A histidine sat near the middle of this site, on a helix lined with glutamates and arginines, beside the edge of a beta strand. It belonged to our target, an ABM domain-containing protein from Streptomycetaceae, and the binder facing it was a nanobody.

The target sequence: MFARLSTYQGSPVPSEGDLGAHSEEIVRQVQDAPGFRGVYYLVDRATGEAKSLTLWEDEQSMRDSEELAHRIREETARREGQQVVTVEHFEVGFSHLGP

The starting nanobody: EVQLVESGGGVVQPGGSLRLSCAASGFTDTSGAMYWYRQAAGIERELIASISPGGSALYVDSVKGRFTISRDNSENTMYLQMNSLRAEDTGLYYCAKYDRIRNPSPYPAYAIELVWGQGTLVTVSS

Predicted starting complex, target first:
């Protein structure tokens, strides 16, 4: 399994509250991409930094999704007044989610 | 060194045509997607078209049917054919492409960085 980690900077993250509507929009844009396995949207409410972690079945599906990911990052950054800081790619060496 | 060079901008009347070129050199990965952006005065730059390594193109609604993006992988060059130009198409046109940068980690990881050209000016006026 492979991962793309996109880091955003800016001040659009609310100090409180649910980010579900924002996360559902991201899911809706990417859920039908071949090989898509999941997404985490990570926030530091103190700094306003945000990260999107997308998970892919294999390296090829992660690479094939780059154009879609670029469009999503551009739309997200413009809508939220953020800037994309880094885009990083990893093999997932281990994963475990508890019940 | 990684470089993108745009060319083909100029002054044209409404309804006219221009063809922009973007030559890429020095990229670690020569097979990545490429992008056209434009920036009108006082406005943030906007993505207007993209082309995959295989030649599949995507466009924003404001240019669909008027602009055609293409690429020649043997020359590492991307093109934008602009037809039926309008005054609102006036602006700086930039190409962009991701370059793969080496992660300092000893594990298999990599980052990408969007590289920009200098821009080529398109002016549509009567």
């Amino acid at each position: 399994m492979f991962a793309r980690l996109s880091t955003y900077q800016g001040s659009p993250v609310p100090s409180e509250g649910d980010l579900g509507a924002h996360s559902e929009e991201i899911v809706r844009q990417v859920q039908d991409a071949p090989g898509f396995r999941g997404v985490y949207y990570l926030v530091d409410r103190a700094t306003g930094e945000a990260k999107s972690l997308t998970l892919w079945e294999d390296e090829q599906s992660m690479r094939d999704s780059e154009e879609l990911a670029h469009r999503i990052r551009e739309e997200t950054a413009r809508r939220e007044g953020q800037q994309v800081v880094t885009v990083e790619h990893f093999e997932v060496g281990f994963s475990h989610l508890g019940p | 060194e990684v470089q993108l060079v745009e060319s083909g901008g100029g002054v044209v009347q409404p309804g006219g045509s221009l063809r922009l070129s973007c030559a890429a050199s020095g990229f670690t990965d020569t097979s990545g997607a490429m992008y056209w952006y434009r920036q009108a005065a006082g406005i943030e730059r906007e993505l207007i078209a993209s082309i995959s390594p295989g030649g599949s193109a995507l466009y924003v609604d404001s240019v669909k049917g008027r602009f055609t993006i293409s690429r020649d992988n043997s020359e590492n060059t991307m093109y934008l054919q602009m037809n039926s130009l309008r005054a609102e198409d006036t602006g700086l046109y930039y190409c962009a492409k991701y370059d793969r940068i080496r992660n300092p980690s000893p594990y298999p990881a990599y980052a990408i960085e969007l590289v920009w050209g200098q821009g080529t000016l398109v002016t549509v006026s009567s």

Every structure here was predicted, and every verdict on binding was computed from those models rather than measured. Residues are numbered sequentially along each chain, not by an antibody scheme.

At the start, that histidine, target His70, was surrounded by binder Tyr35, Tyr37, Tyr98 and Leu114. Next door, the binder's CDR3 loop ran along the strand, with Tyr110 and Ile112 making backbone hydrogen bonds to target His89 and Val87, respectively. This design was our first running best.

## Variant 1

We begin with R100P, A109L and I112E, all in CDR3, which gave a far poorer predicted binder. Binder Arg100 had sat close to the like charge of target Arg63, Ala109 against target Phe90, and Ile112 against Val87 and His89. Afterwards the nanobody could not be placed reliably, so any benefit from removing that repulsion was hidden.

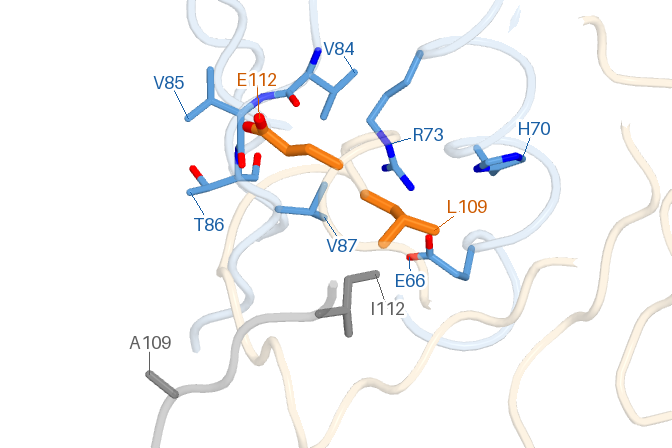
I112E and A109L laid onto the earlier pose near target His70, Arg73 and Val87, with old side chains gray, new ones orange and target residues blue. In every panel, a dashed line is a polar contact in that particular model; some don't hold up in repeat predictions, and the text doesn't count them.

## Variant 2

With P108R, A109L and Y110R, the nanobody was a poorer predicted binder. Binder Arg110 kept the backbone bond to target His89 and gained a salt bridge to Glu59, but lost the tyrosine's packing against Met62 and His89 and approached the positive Arg63, plausibly a bad trade. Meanwhile, binder position 109 shifted from target Phe90 to Phe2, and position 108 lost its faint contact with Glu91.

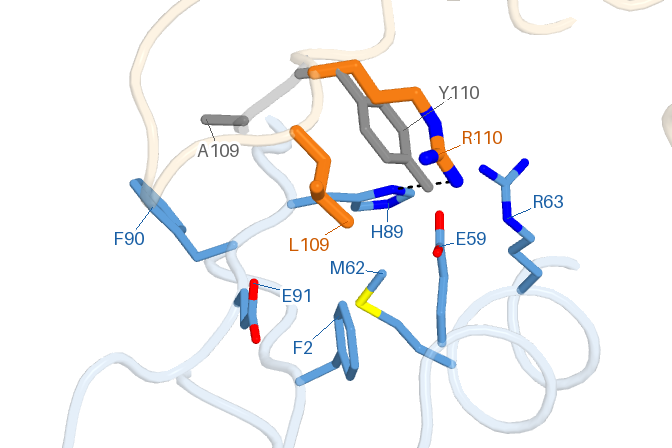
Y110R and A109L with target Phe2, Glu59, Met62, Arg63 and His89.

## Variant 3

I112L alone made a far poorer predicted binder. Isoleucine had nestled against target Val87 and His89; with leucine, no dependable pose emerged. The two are equal in size, but isoleucine branches closer to the backbone and favors strand conformations, which may have mattered here.

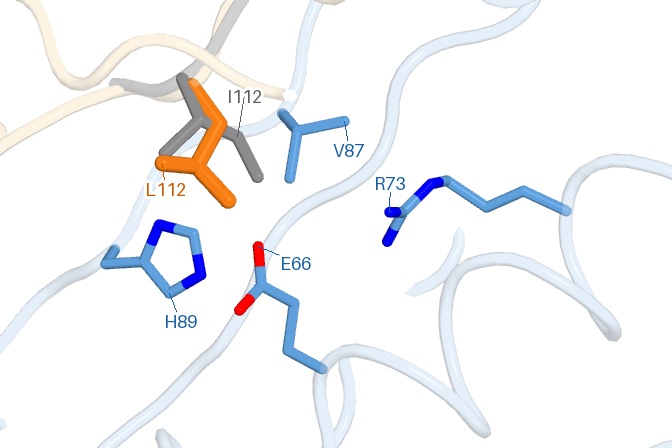
I112L with target Glu66, Arg73, Val87 and His89.

## Variant 4

Next came Y35N in CDR1 with S50Y and S56K in CDR2, and a far poorer predicted binder resulted. Binder Tyr35 had leaned on target His70, while Ser50 hydrogen-bonded to Glu67 and Ser56 grazed it. Losing one ring and crowding in another could have spoiled the fit to the helix, but the model was too uncertain to tell.

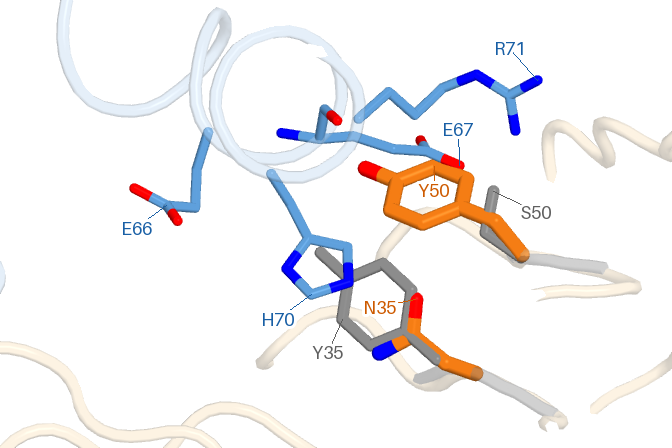
Y35N and S50Y laid onto the earlier pose beside target Glu67, His70 and Arg71.

## Variant 5

Taken by itself, I112E yielded a poorer predicted binder. The glutamate preserved the backbone bond to target Val87 and still touched His89, but it gave up packing against Val87 and brought a negative charge near Glu66. Those changes probably account for the cost, though they don't explain why glutamate did less harm than leucine.

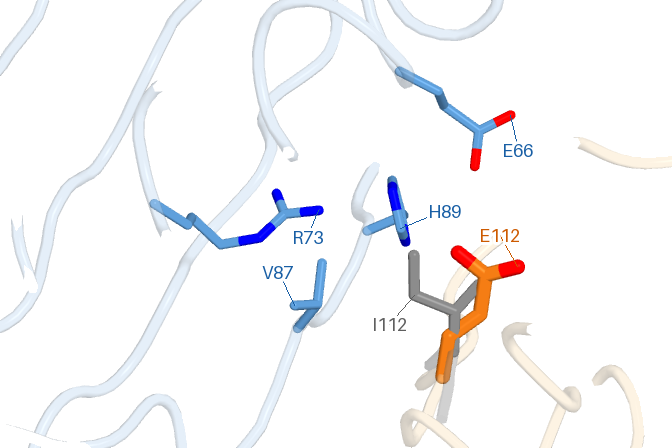
I112E beside target Glu66, Arg73, Val87 and His89.

## Variant 6

Three adjacent swaps, Y110L, A111G and I112N, produced a far poorer predicted binder. The original residues had lain along target His89, Glu88 and Val87, and no trustworthy arrangement replaced theirs. Glycine and asparagine are weak strand formers, so the backbone pairing may have loosened.

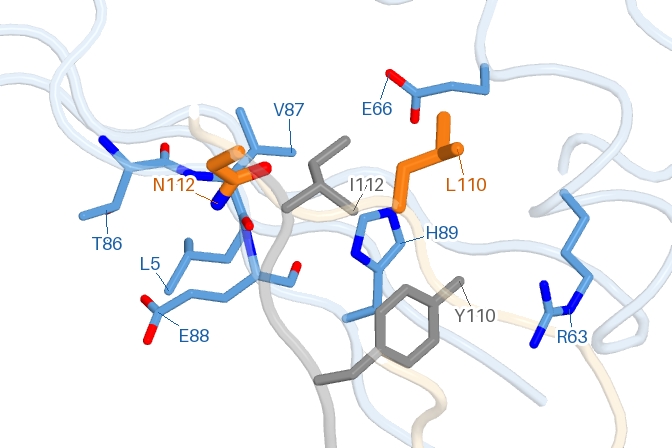
Y110L and I112N laid onto the earlier pose along target Val87, Glu88 and His89.

## Variant 7

The variant carrying Y35S, A109S and A111W was a far poorer predicted binder. These binder positions had touched target His70, Phe90 and Glu88, respectively, so helix and strand contacts were altered at once. With the new pose unresolved, we can't separate the lost ring from the added bulk or polarity.

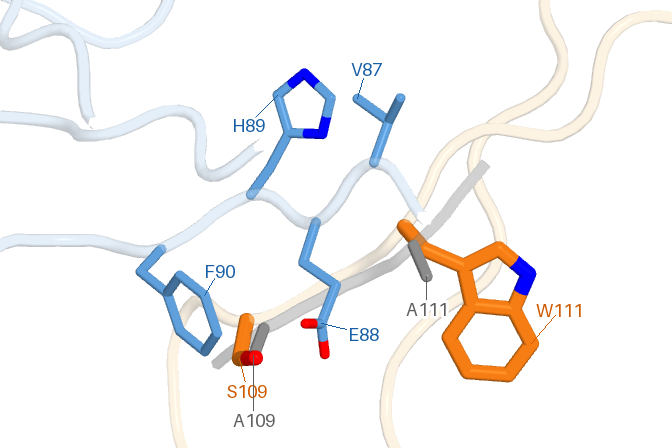
A111W and A109S with target Val87, Glu88, His89 and Phe90.

## Variant 8

Combining Y98F, P108A and I112F gave a far poorer predicted binder. Binder Tyr98 had hydrogen-bonded to target His70 and Arg73, and phenylalanine lacks its hydroxyl. Pro108 had only brushed target Glu91, but the sensitive Ile112 changed too. The complex became uncertain, leaving the hydroxyl's own value unknown.

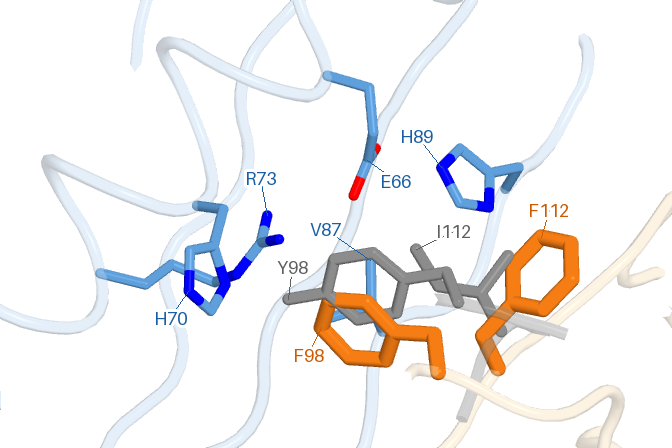
Y98F and I112F with target His70, Arg73, Val87 and His89.

## Variant 9

L58W, A109L and I112E together left the nanobody a far poorer predicted binder. Binder Leu58, in CDR2, had just reached target Glu67 and Arg71, while the other two positions faced the strand. The drop exceeded that for I112E alone, and there were no reliable new contacts to explain why.

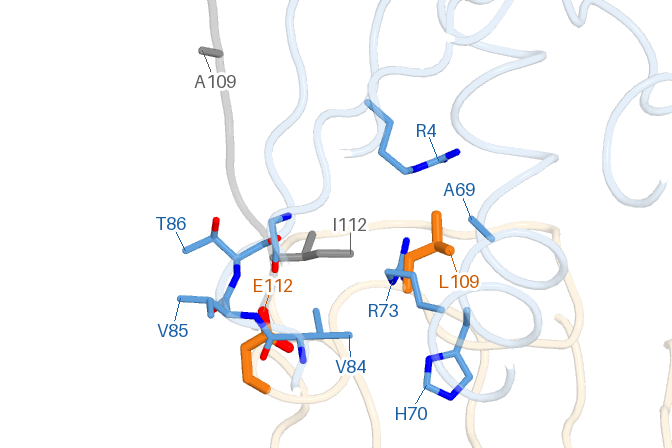
A109L and I112E laid onto the earlier pose near target His70, Arg73 and Thr86.

## Variant 10

From Y35Q, I112W and L114S came a far poorer predicted binder. Binder Tyr35 and Leu114 had both rested on target His70, and both became smaller and more polar, while a bulky ring replaced the isoleucine beside target Val87. Any of these could have cost the model its settled pose.

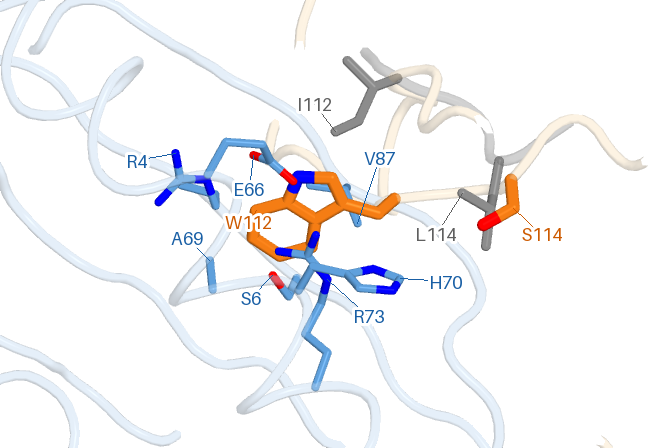
I112W and L114S laid onto the earlier pose near target Glu66, His70 and Val87.

## Variant 11

Swapping in Y35N, R100Q and I112R also made a far poorer predicted binder. Glutamine removed the positive charge near target Arg63, but the side chains that had met His70 and Val87 were replaced along with it. No convincing complex remained in which to weigh those effects.

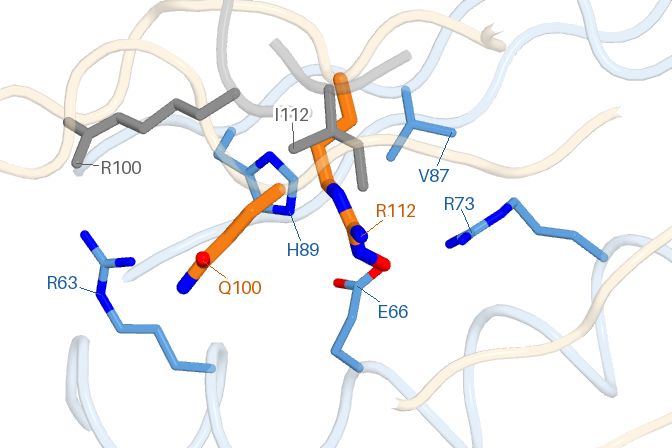
I112R and R100Q with target Arg63, Glu66, Arg73 and Val87.

## Variant 12

The single swap Y110N gave a far poorer predicted binder. Tyrosine had lain against target Met62 and His89, whereas the asparagine variant had no secure placement. Loss of the ring's packing probably contributed, and asparagine may also have disfavored the extended backbone that paired with His89.

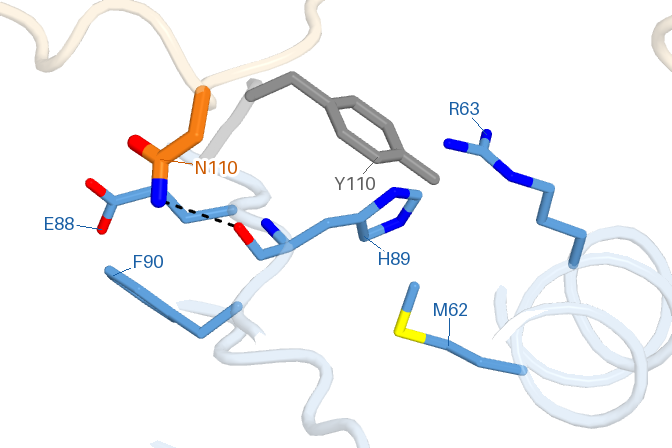
Y110N with target Met62, Arg63 and His89.

## Variant 13

With only I112R changed, the design was a far poorer predicted binder. One might expect arginine to pair with target Glu66, but no credible pose supported that. A long, charged side chain was presumably a poor substitute for isoleucine's compact fit against target Val87 and His89.

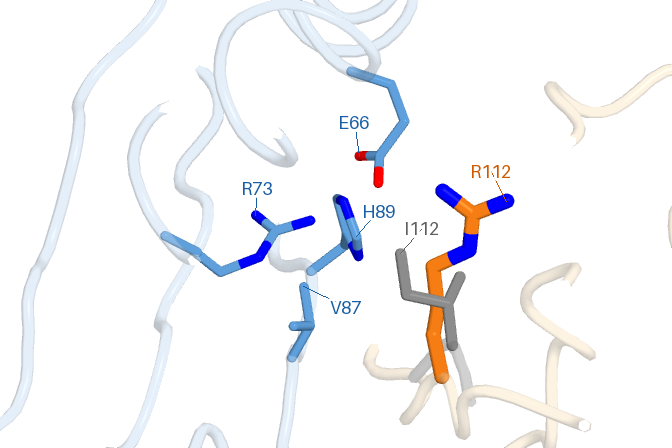
I112R among target Glu66, Arg73, Val87 and His89.

## Variant 14

On its own, L58W made a better predicted binder. Where leucine had merely skimmed target Glu67 and Arg71, tryptophan settled against Arg71. A broad aromatic ring suits both arginine's hydrocarbon stem and its flat, charged tip, which likely explains the gain. This became the running best, and Trp58 was carried forward.

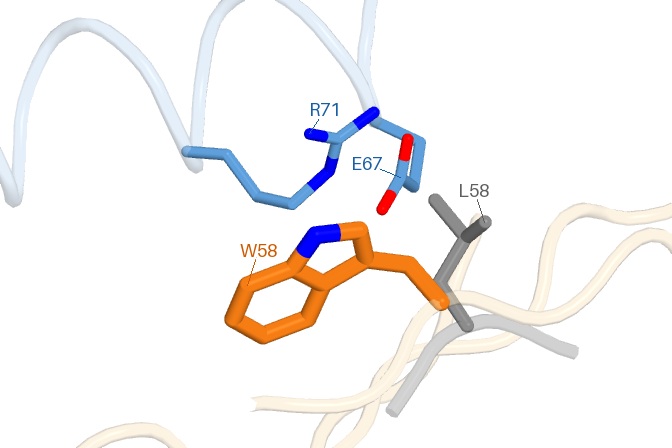
L58W beside target Glu67 and Arg71.

## Variant 15

Adding Y110A gave a poorer predicted binder than that running best. Alanine retained the backbone bond to target His89 but lost the ring's packing against it. Elsewhere, binder Arg100 gained a hydrogen bond to His89 and Ile112 met target Glu66, apparently without making up the loss.

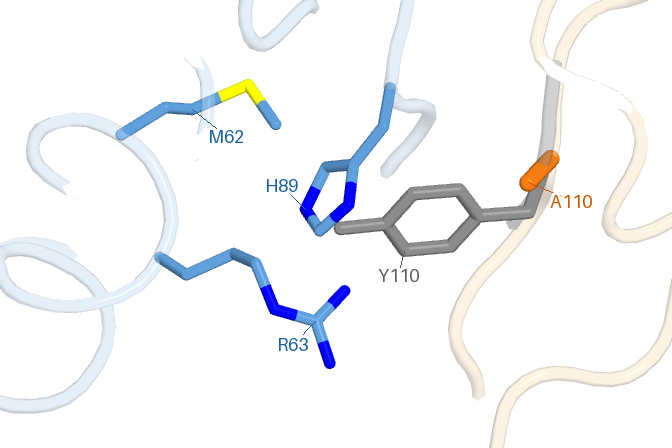
Y110A with target Met62, Arg63 and His89.

## Variant 16

N103P, P108S and A109L, made on the Trp58 design, produced a better predicted binder, and all were kept. Binder Pro108 had lacked a stable contact in that design; Ser108 touched target Glu88 and Phe90 and hydrogen-bonded to the His89 backbone. Binder Ala109 had only grazed the strand; Leu109 lay against target Phe2, His89, Phe90 and Glu91 and paired its backbone with His89.

Binder Pro103 just reached target Glu88, where asparagine had made no lasting contact, while its neighbors Pro104 and Ser105 gained packing and hydrogen bonds there, respectively. The loop seems to have settled closer to the strand, though no single swap can take the credit.

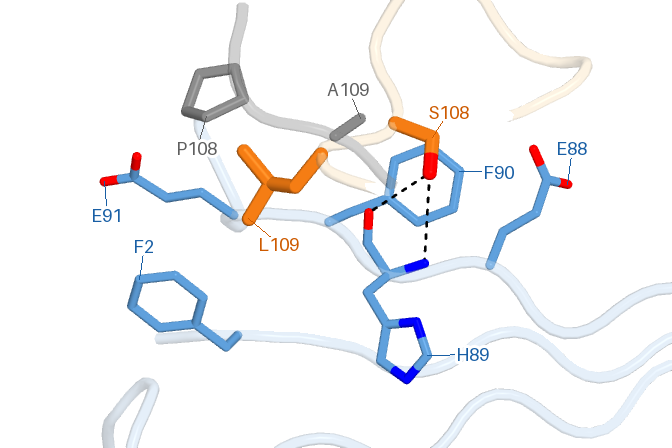
A109L and P108S with target Phe2, Glu88, His89, Phe90 and Glu91.

## What the predictions favored

Variant 16 was the best overall. With L58W, N103P, P108S and A109L, it had a confidently modelled interface and was a far better predicted binder than the start.

Its sequence: EVQLVESGGGVVQPGGSLRLSCAASGFTDTSGAMYWYRQAAGIERELIASISPGGSAWYVDSVKGRFTISRDNSENTMYLQMNSLRAEDTGLYYCAKYDRIRPPSPYSLYAIELVWGQGTLVTVSS

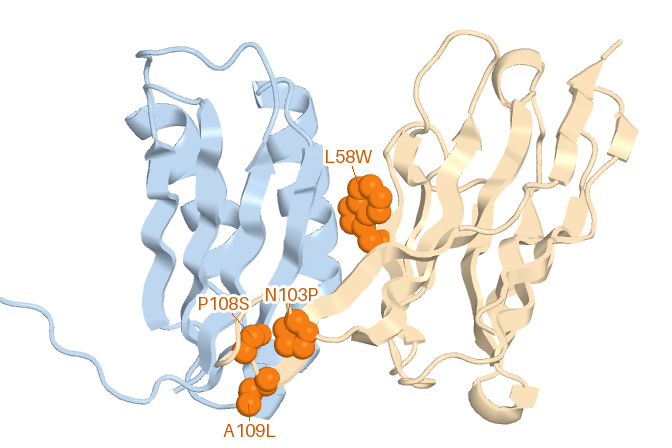
The whole final complex, with the target pale blue, the binder pale orange and side chains that differ from the start as orange spheres.

So what did this target want? Along its strand, the predictions favored backbone pairing with Val87 and His89, supported by a beta-branched isoleucine at binder position 112 and an aromatic tyrosine at 110. They also favored rigid Pro103, small polar Ser108 and hydrophobic Leu109 as a set.

On the helix, they favored a broad aromatic at binder position 58, against target Arg71. The best model also kept binder Tyr35, Tyr37, Tyr98 and Leu114 around target His70, and Ser50 bonded to Glu67, although none of these was tested alone.

The predictions argued against replacing binder Ile112, even with leucine, and against stripping the ring from Tyr110. More tentatively, they discouraged adding like charges beside target Arg63 or Glu66.